# Fitting a minibinder to a DUF4176 protein from Olsenella

A phenylalanine in a loop is the most distinctive residue of this site on the DUF4176 domain-containing protein from Olsenella. Around it lie a leucine-bearing strand, a short stretch of helix and the target's N-terminal loop. All structures and binding effects here are computed, and none is measured.

Target sequence: MGIGTTYLPIGSVVELKGGERPLMVAAVMARDGNSGRLWDYMGYPYPEGRRDVASDYFFDGDMIESLLHLGYFNDETMAFQSFLAEQEGEYRRQRKESRGEDRS

Starting binder, 76 residues: DLSFKFSEDEKEVFSDMSKAINAIQRFIQNKNKGGDKKEAEEELRELKKFIEKMSSEDSETAKRIYGLFKAILDLL

Modelled complex:
Amino acid sequence: MGIGTTYLPIGSVVELKGGERPLMVAAVMARDGNSGRLWDYMGYPYPEGRRDVASDYFFDGDMIESLLHLGYFNDETMAFQSFLAEQEGEYRRQRKESRGEDRS
Amino acid sequence: DLSFKFSEDEKEVFSDMSKAINAIQRFIQNKNKGGDKKEAEEELRELKKFIEKMSSEDSETAKRIYGLFKAILDLL
């Protein structure tokens, strides 16, 4: 059971299941502008970071295999977690819609 | 503007959380370097102690902390 309904802090470095390189988490509840899809995370390749928009990798929490570094974590991080918890239901609804289930 | 801020009472919990965060970081670094297993076990013990303490607290803040750190533990 990975990071399901909670979110790693920005700056965390992870490896994805089947992935070839580490990613640094840079956003949560992120929209991929190319597809319009919503994802739990967006990250940049470690160690070089964001070089251009092709460096934006989108993924969900259940795709994470391991944690290589926990991002900076203070009381503001926990306040943000509370905000995300308030947004979770609406985010999940919008994410499902954004993934191109039938347009109906 | 976030509508949520920690209270003065919650700052004590945050002090304990900082120690757990440091233990997580040391565990990860130790694991990545193939380091001393006894040190890694000690760091994991500190993390598990904090998680258990949060599981016994009766607050929404403690429940969120528990959920997050439990999920982190599963990734270690």

The binder faces the target mainly with its first and third helices. Each mutant is compared with the parent sequence, meaning the best design so far. Residues belong to the binder unless I label them as the target's.

## Alanine in place of Met17, methionine in place of Arg64

The Ala17/Met64 variant shows essentially unchanged predicted binding, so the parent sequence stays. In helix 1, Ala17 gives up methionine's packing on target Phe73 and Met78. In helix 3, Met64 trades a hydrogen bond to target Ser82 for contact with target Gln81. Phe14 picks up target Met78, which may compensate.

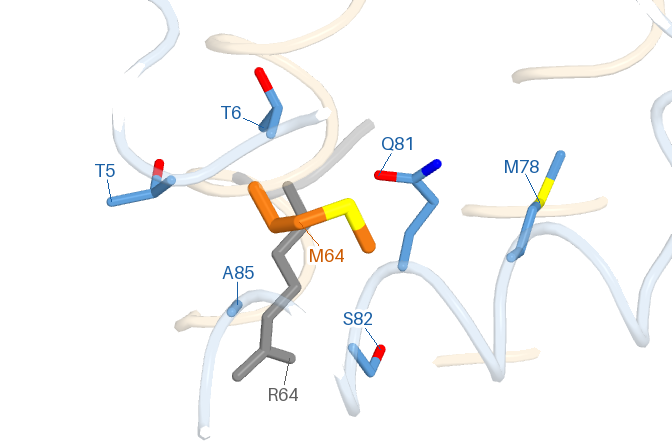
Methionine in place of Arg64 near target Gln81 and Ser82, with the old side chain gray, the new one orange and the target blue. Here and below, any dashes link polar atoms that lie close in one sampled model; the text goes by what most predictions agree on, which may be fewer bonds.

## Proline in place of Leu2, alanine in place of Gly67

Here the Pro2/Ala67 pair is evaluated, and it is predicted to bind more tightly, becoming the parent sequence. The contacts hardly explain why: Pro2, in the opening loop, loses leucine's packing on target Phe80 and Phe83, while Ala67 only grazes target Ile3. Phe14 gains target Met78 and Phe4 loses target Ala79. Alanine may steady helix 3 better than glycine does.

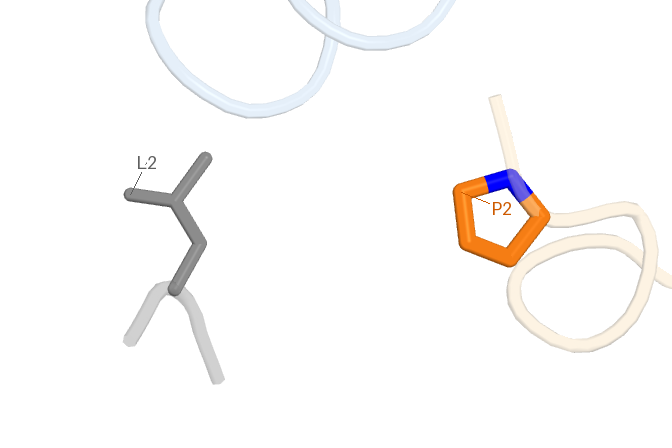
Proline in place of Leu2, with the old binder laid onto the new pose.

## Glutamine in place of Met17, lysine in place of Ile72

The predicted consequence of Gln17 and Lys72 is greatly weakened binding, with no reliable placement of the binder. Met17 covers target Phe73 and Met78 in the parent sequence, and Ile72 covers target Leu70. Burying an amide and a charge against these nonpolar groups is probably costly.

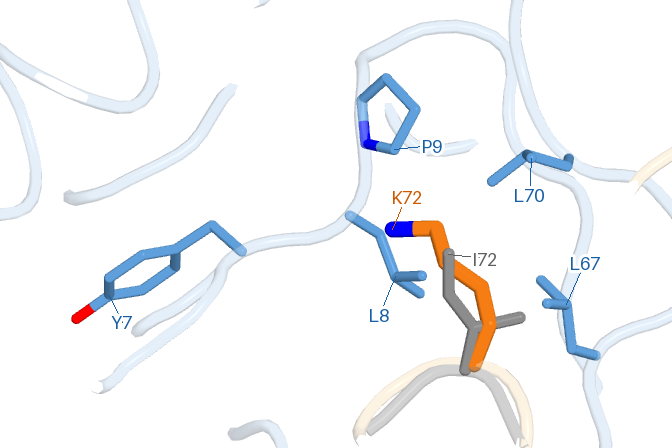
Lysine in place of Ile72, with target Leu8, Leu67 and Leu70.

## Leucine in place of Asp1, glutamine in place of Met17, phenylalanine in place of Leu68, methionine in place of Phe69

With these four, predicted binding comes out far weaker. Gln17 and Met69 both let go of target Phe73, and Ile24 loses target Leu70. Phe68 keeps target Phe73 and swaps target Thr6 for Pro9, while position 1 stays uninvolved. A new hydrogen bond from Asn32 to the target backbone apparently cannot offset the lost packing.

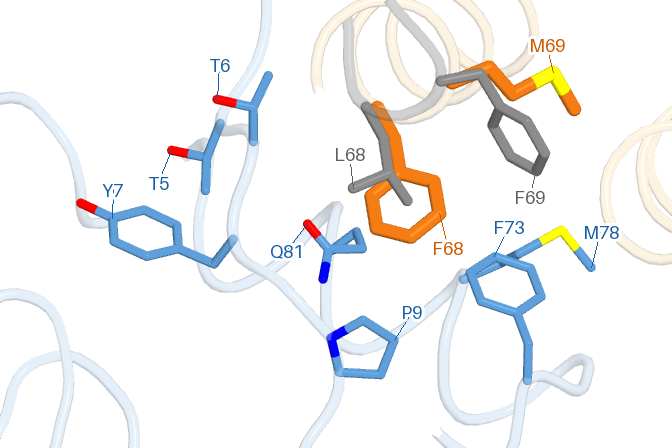
Phenylalanine in place of Leu68 and methionine in place of Phe69, with target Pro9 and Phe73.

## Tryptophan in place of Gln25, leucine in place of Phe69

The Trp25/Leu69 variant shows poorer predicted binding. Trp25 preserves glutamine's hydrogen bond to the backbone of target Leu70 and adds packing there. Leu69 loses the ring-to-ring contact with target Phe73, which makes it the likelier cause.

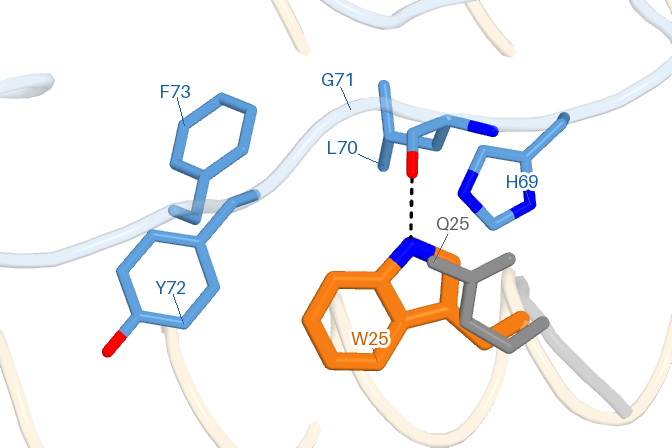
Tryptophan in place of Gln25, with target Leu70 and Gly71.

## Glutamate in place of Asp1, isoleucine in place of Phe14, serine in place of Lys63, leucine in place of Phe69

This set of four gives a looser binder in the prediction. Leu69 again misses target Phe73, and Ile14 merely brushes target Asp75 where phenylalanine packs on target Met78. Positions 1 and 63 have little contact to lose, so the two missing rings probably matter more.

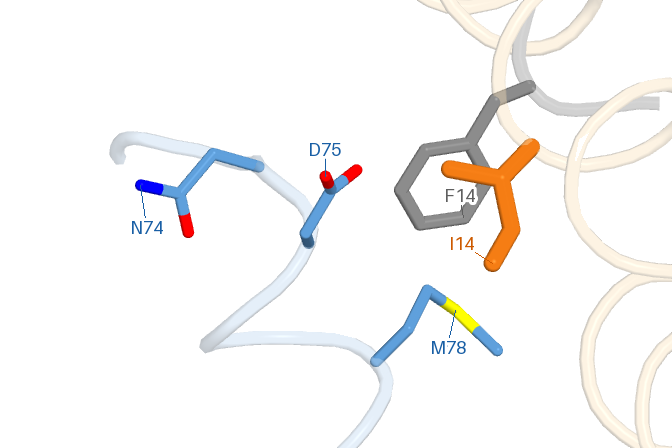
Isoleucine in place of Phe14, with target Asp75 and Met78.

## Aspartate in place of Phe6, tyrosine in place of Phe69

The computed consequence of Asp6 and Tyr69 is much weaker binding. The binder shifts, position 6 leaves target Asp75, and Tyr69 fails to hold target Phe73 despite its ring. Repulsion between the aspartates or an awkwardly buried hydroxyl could be responsible.

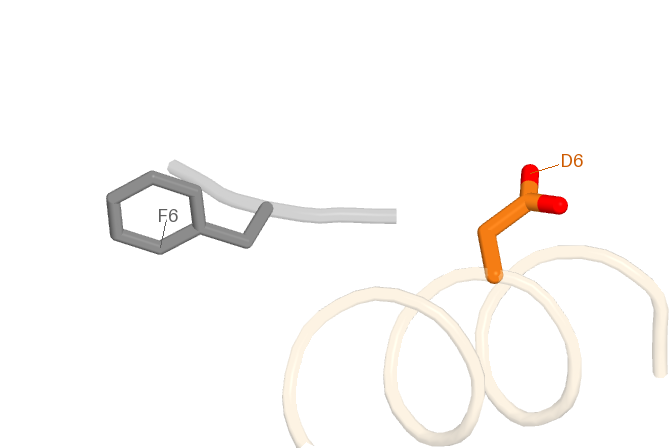
Aspartate in place of Phe6, with the old binder superimposed on the new pose.

## Alanine in place of Leu68, methionine in place of Leu75

With Ala68 and Met75, modelled binding comes out weaker. Alanine keeps target Thr6 but is too short for target Phe73 and Gln81. Near the end of helix 3, Met75 keeps target Leu8 but exchanges target Ile64 for Met1. Both changes may loosen the nonpolar fit.

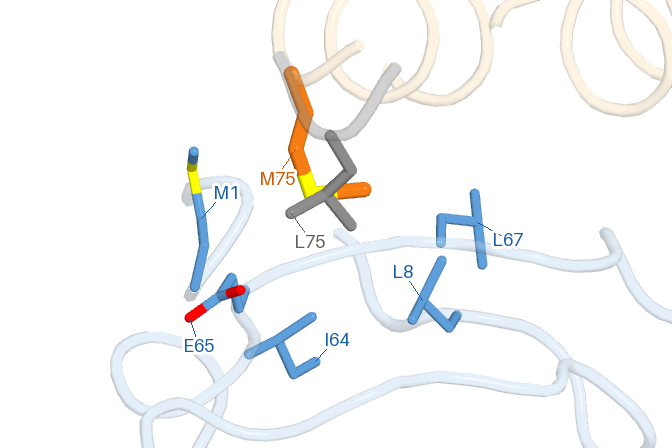
Methionine in place of Leu75, with target Met1, Leu8 and Ile64.

## Valine in place of Phe14, aspartate in place of Glu41

The Val14/Asp41 variant shows poorer computed binding. Valine scarcely reaches target Met78, where the larger ring packs. Position 41, in helix 2, has no lasting target contact either way, so I suspect Val14, although an effect on the fold is possible.

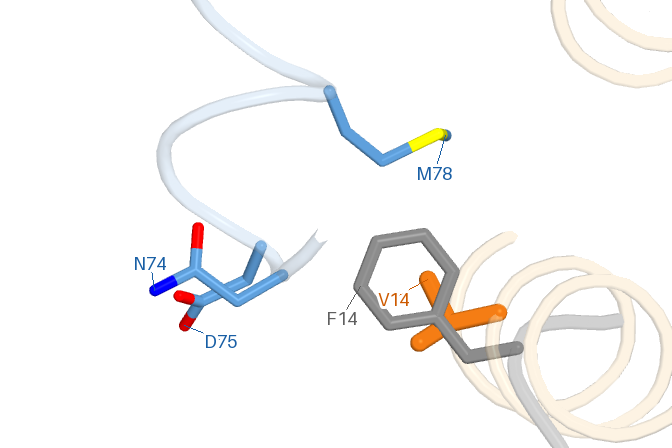
Valine in place of Phe14, with target Asp75 and Met78.

## Histidine in place of Asp1, asparagine in place of Arg64, tyrosine in place of Ala67, methionine in place of Leu68

These four together are expected to make a looser binder. Asn64 drops the hydrogen bond to target Ser82, Tyr67 settles on target Ile3 and Gly4, and Met68 trades target Thr6 for Met78. His1 stays clear. Meanwhile Met17 loses target Phe73 and Ile72 loses target Leu70, suggesting that peripheral gains come at the center's expense.

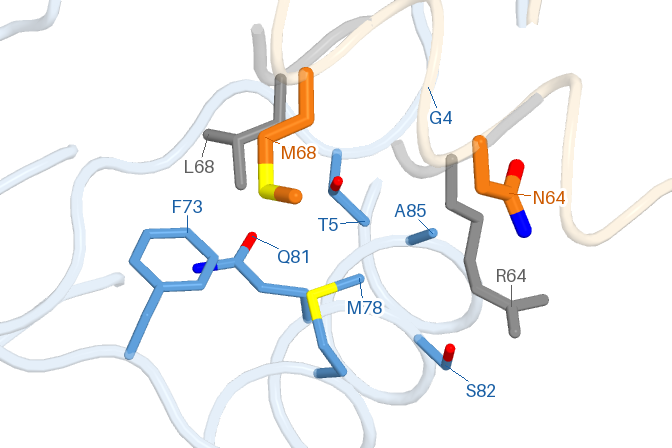
Methionine in place of Leu68 and asparagine in place of Arg64, with target Phe73, Met78 and Ser82.

## Leucine in place of Phe14, valine in place of Ala67, alanine in place of Phe69, methionine in place of Leu75

The predicted consequence is a large loss of binding, with no trustworthy docked structure. The rings that meet target Met78 and Phe73 are both gone, and the residue against target Leu8 and Ile64 changes shape. Valine also suits a helix less than alanine does. The effects cannot be separated.

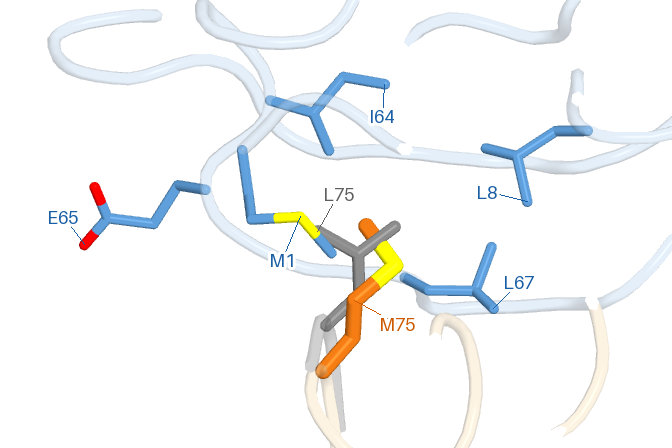
Methionine in place of Leu75, with target Leu8, Ile64 and Leu67.

## Phenylalanine in place of Ile21, leucine in place of Gln25, tryptophan in place of Ile65, lysine in place of Ala67

With this combination, predicted binding comes out far weaker. Phe21 adds target Pro9 and Trp65 spreads onto target Phe73, Thr77 and Gln81, but Met17 and Leu68 lose target Phe73, perhaps crowded out. Leu25 has no polar group to hydrogen-bond with the backbone of target Leu70, and Lys67 only skims the target's N-terminal loop.

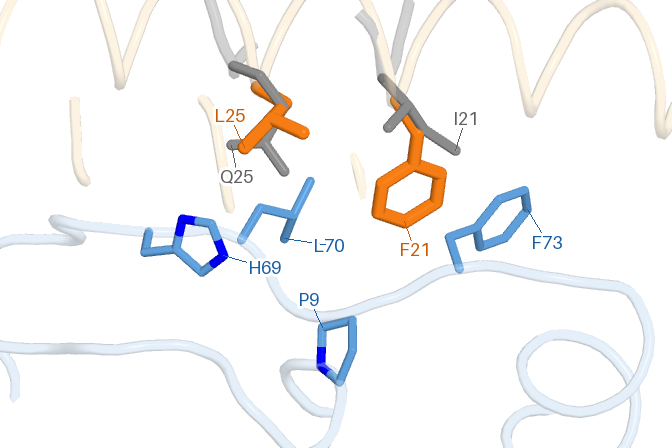
Phenylalanine in place of Ile21 and leucine in place of Gln25, with target Pro9, Leu70 and Phe73.

## Tyrosine in place of Lys63, methionine in place of Leu68

The Tyr63/Met68 variant shows much poorer predicted binding. Tyr63 finds no stable partner, and Met68 trades target Gln81 for Tyr7. The binder moves, gaining a hydrogen bond from Thr61 to target Ser82, but Met17 leaves target Phe73 and Ile72 leaves target Leu70. That central packing is probably worth more.

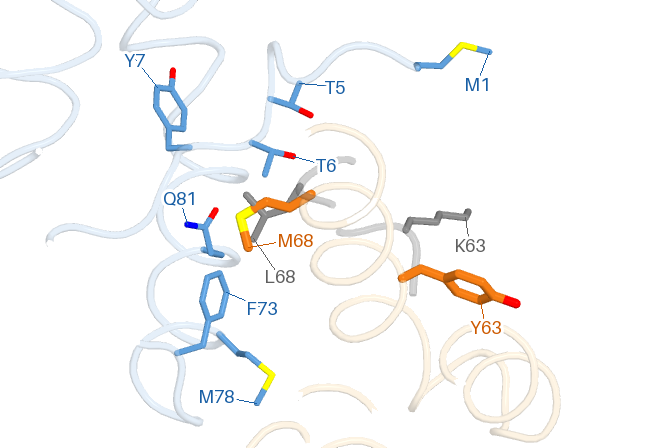
Tyrosine in place of Lys63 and methionine in place of Leu68, with target Met1, Tyr7 and Phe73.

## Phenylalanine in place of Ile24, serine in place of Ile65

Next comes the Phe24/Ser65 pair, modelled as a far looser binder with no dependable pose. The original isoleucines pack on target Leu70 and Met78, respectively. A ring may overfill the first spot, while small, polar serine may leave a gap at the second.

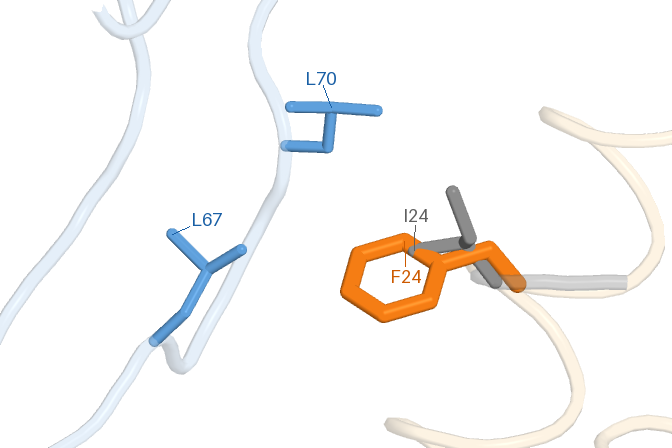
Phenylalanine in place of Ile24, with target Leu67 and Leu70.

## Tyrosine in place of Phe4, valine in place of Phe6, valine in place of Ile21, arginine in place of Gln25

The predicted consequence is strengthened binding, and all four substitutions enter the parent sequence. Arg25 hydrogen-bonds to the backbone of target Gly71 as well as Leu70, as suits a long side chain with several donors. Tyr4 gains target Glu76, Ala79 and Phe80. The smaller valines keep their predecessors' partners: target Asp75 for Val6, and target Leu70 and Phe73 for Val21. No single substitution can take the credit.

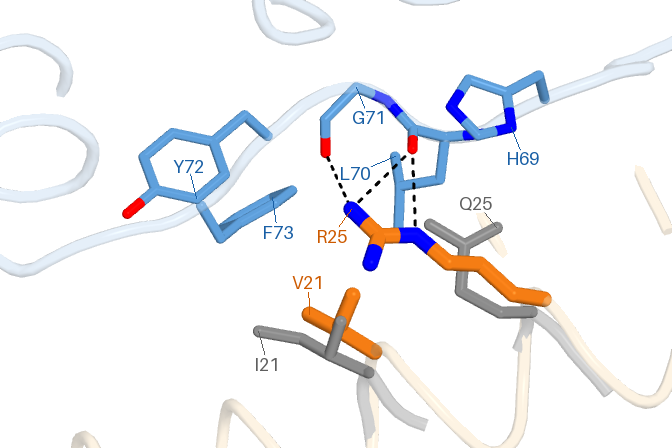
Arginine in place of Gln25 and valine in place of Ile21, with target Leu70, Gly71 and Phe73.

## Valine in place of Ser3, lysine in place of Leu76

With Val3 and Lys76, computed binding comes out far weaker. Neither original residue holds the target steadily, Val3 stays away, and Lys76 only grazes target Glu65 and Ser66. Yet Val21 and Ile72 lose target Leu70, and Leu75 loses target Leu67. The effect looks indirect, perhaps through the seating of helix 3.

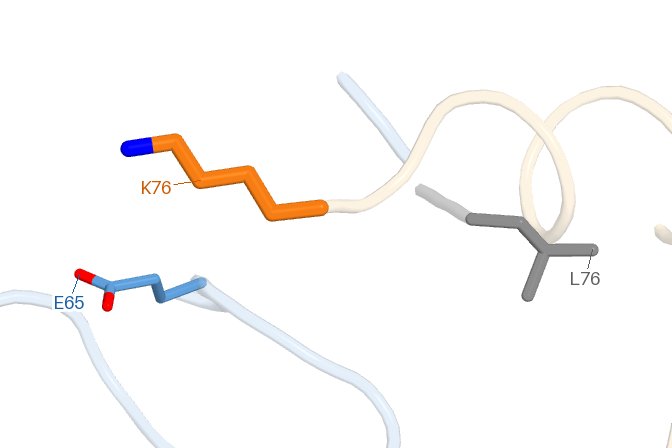
Lysine in place of Leu76 near target Glu65, with the old binder laid onto the new pose.

## Leucine in place of Ala71, leucine in place of Ile72

The Leu71/Leu72 variant shows better predicted binding and becomes the parent sequence. Alanine reaches only target Ile3, whereas Leu71 lies along target Thr6, Tyr7 and Leu8, plausibly filling spare room. Leu72 keeps target Leu70 and releases target Leu8. Nearby, Leu75 gains target Leu8 and Ser66, and Ala67 takes over target Thr6 from Leu68.

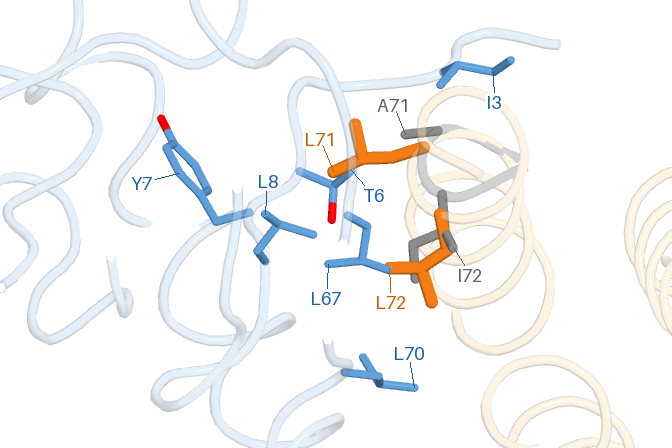
Leucine in place of both Ala71 and Ile72, with target Thr6, Tyr7, Leu8 and Leu70.

## Lysine in place of Ala67, tryptophan in place of Phe69

The Lys67/Trp69 mutant is predicted to be a far looser binder, and its position on the target is uncertain. Ala67 sits against target Thr6 and Phe69 against target Phe73 in the parent sequence. Either larger replacement could prevent that close approach.

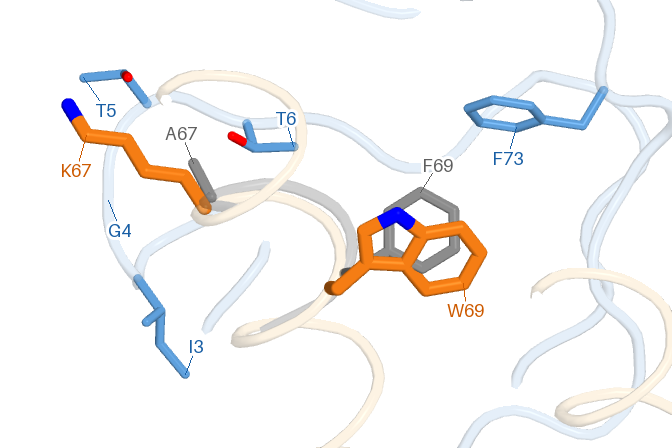
Lysine in place of Ala67 and tryptophan in place of Phe69, with target Thr6 and Phe73.

## Leucine in place of Ile24, leucine in place of Ile65, tyrosine in place of Leu75, alanine in place of Leu76

The modelled consequence is greatly weakened binding. Leu65 keeps target Met78, but Leu24 hardly reaches target Leu70, and Ala76 loses a faint contact with target Leu67. Tyr75 adds a hydrogen bond to the backbone of target Gly61 and drops target Ser66. Its bulk may displace helix 3, since Ala67, Phe69 and Leu71 lose target Thr6, Phe73 and Leu8, respectively.

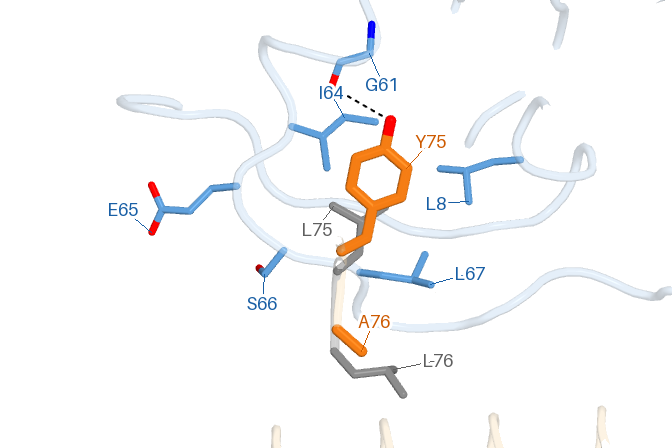
Tyrosine in place of Leu75 and alanine in place of Leu76, with target Gly61, Ile64 and Leu67.

## What this target wants from a binder

The best design carries Pro2, Tyr4, Val6, Val21, Arg25, Ala67, Leu71 and Leu72. It is predicted to bind far better than the starting binder, with a confidently modelled interface.

Final sequence: DPSYKVSEDEKEVFSDMSKAVNAIRRFIQNKNKGGDKKEAEEELRELKKFIEKMSSEDSETAKRIYALFKLLLDLL

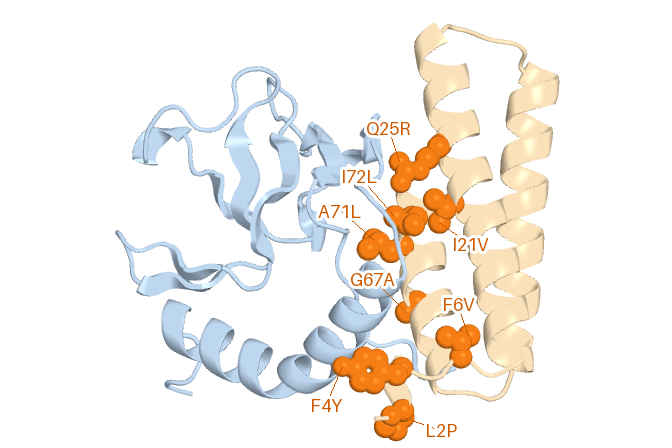
The final complex, with the target pale blue, the binder pale orange and side chains that differ from the start as orange spheres.

The predictions favor nonpolar cover for target Phe73, supplied by Met17, Val21, Leu68 and Phe69. Every mutant replacing Phe69 fares worse, though each also carries other substitutions. Met17 seems more negotiable, since the mutant with alanine holds level while both with glutamine fall sharply.

Around that center, they favor medium-sized aliphatic side chains: Ile24 and Leu72 on target Leu70, Ile65 on target Met78, Ile28 on the target strand, and Leu71 along the target's N-terminal loop. Leu75 packs on target Leu8, Ile64 and Leu67 and forms a backbone hydrogen bond with the last of these. Position 67 appears to suit small alanine, and position 25 a donor such as arginine for the backbone of target Leu70 and Gly71.

The predictions argue against polar or charged groups in the nonpolar center, against shrinking Phe14 or Leu68, and against extra bulk at positions 21, 24, 65, 67 and 75. These lessons come from combined substitutions, but the pattern recurs: new contacts at the rim seldom make up for lost packing on target Phe73 and Leu70.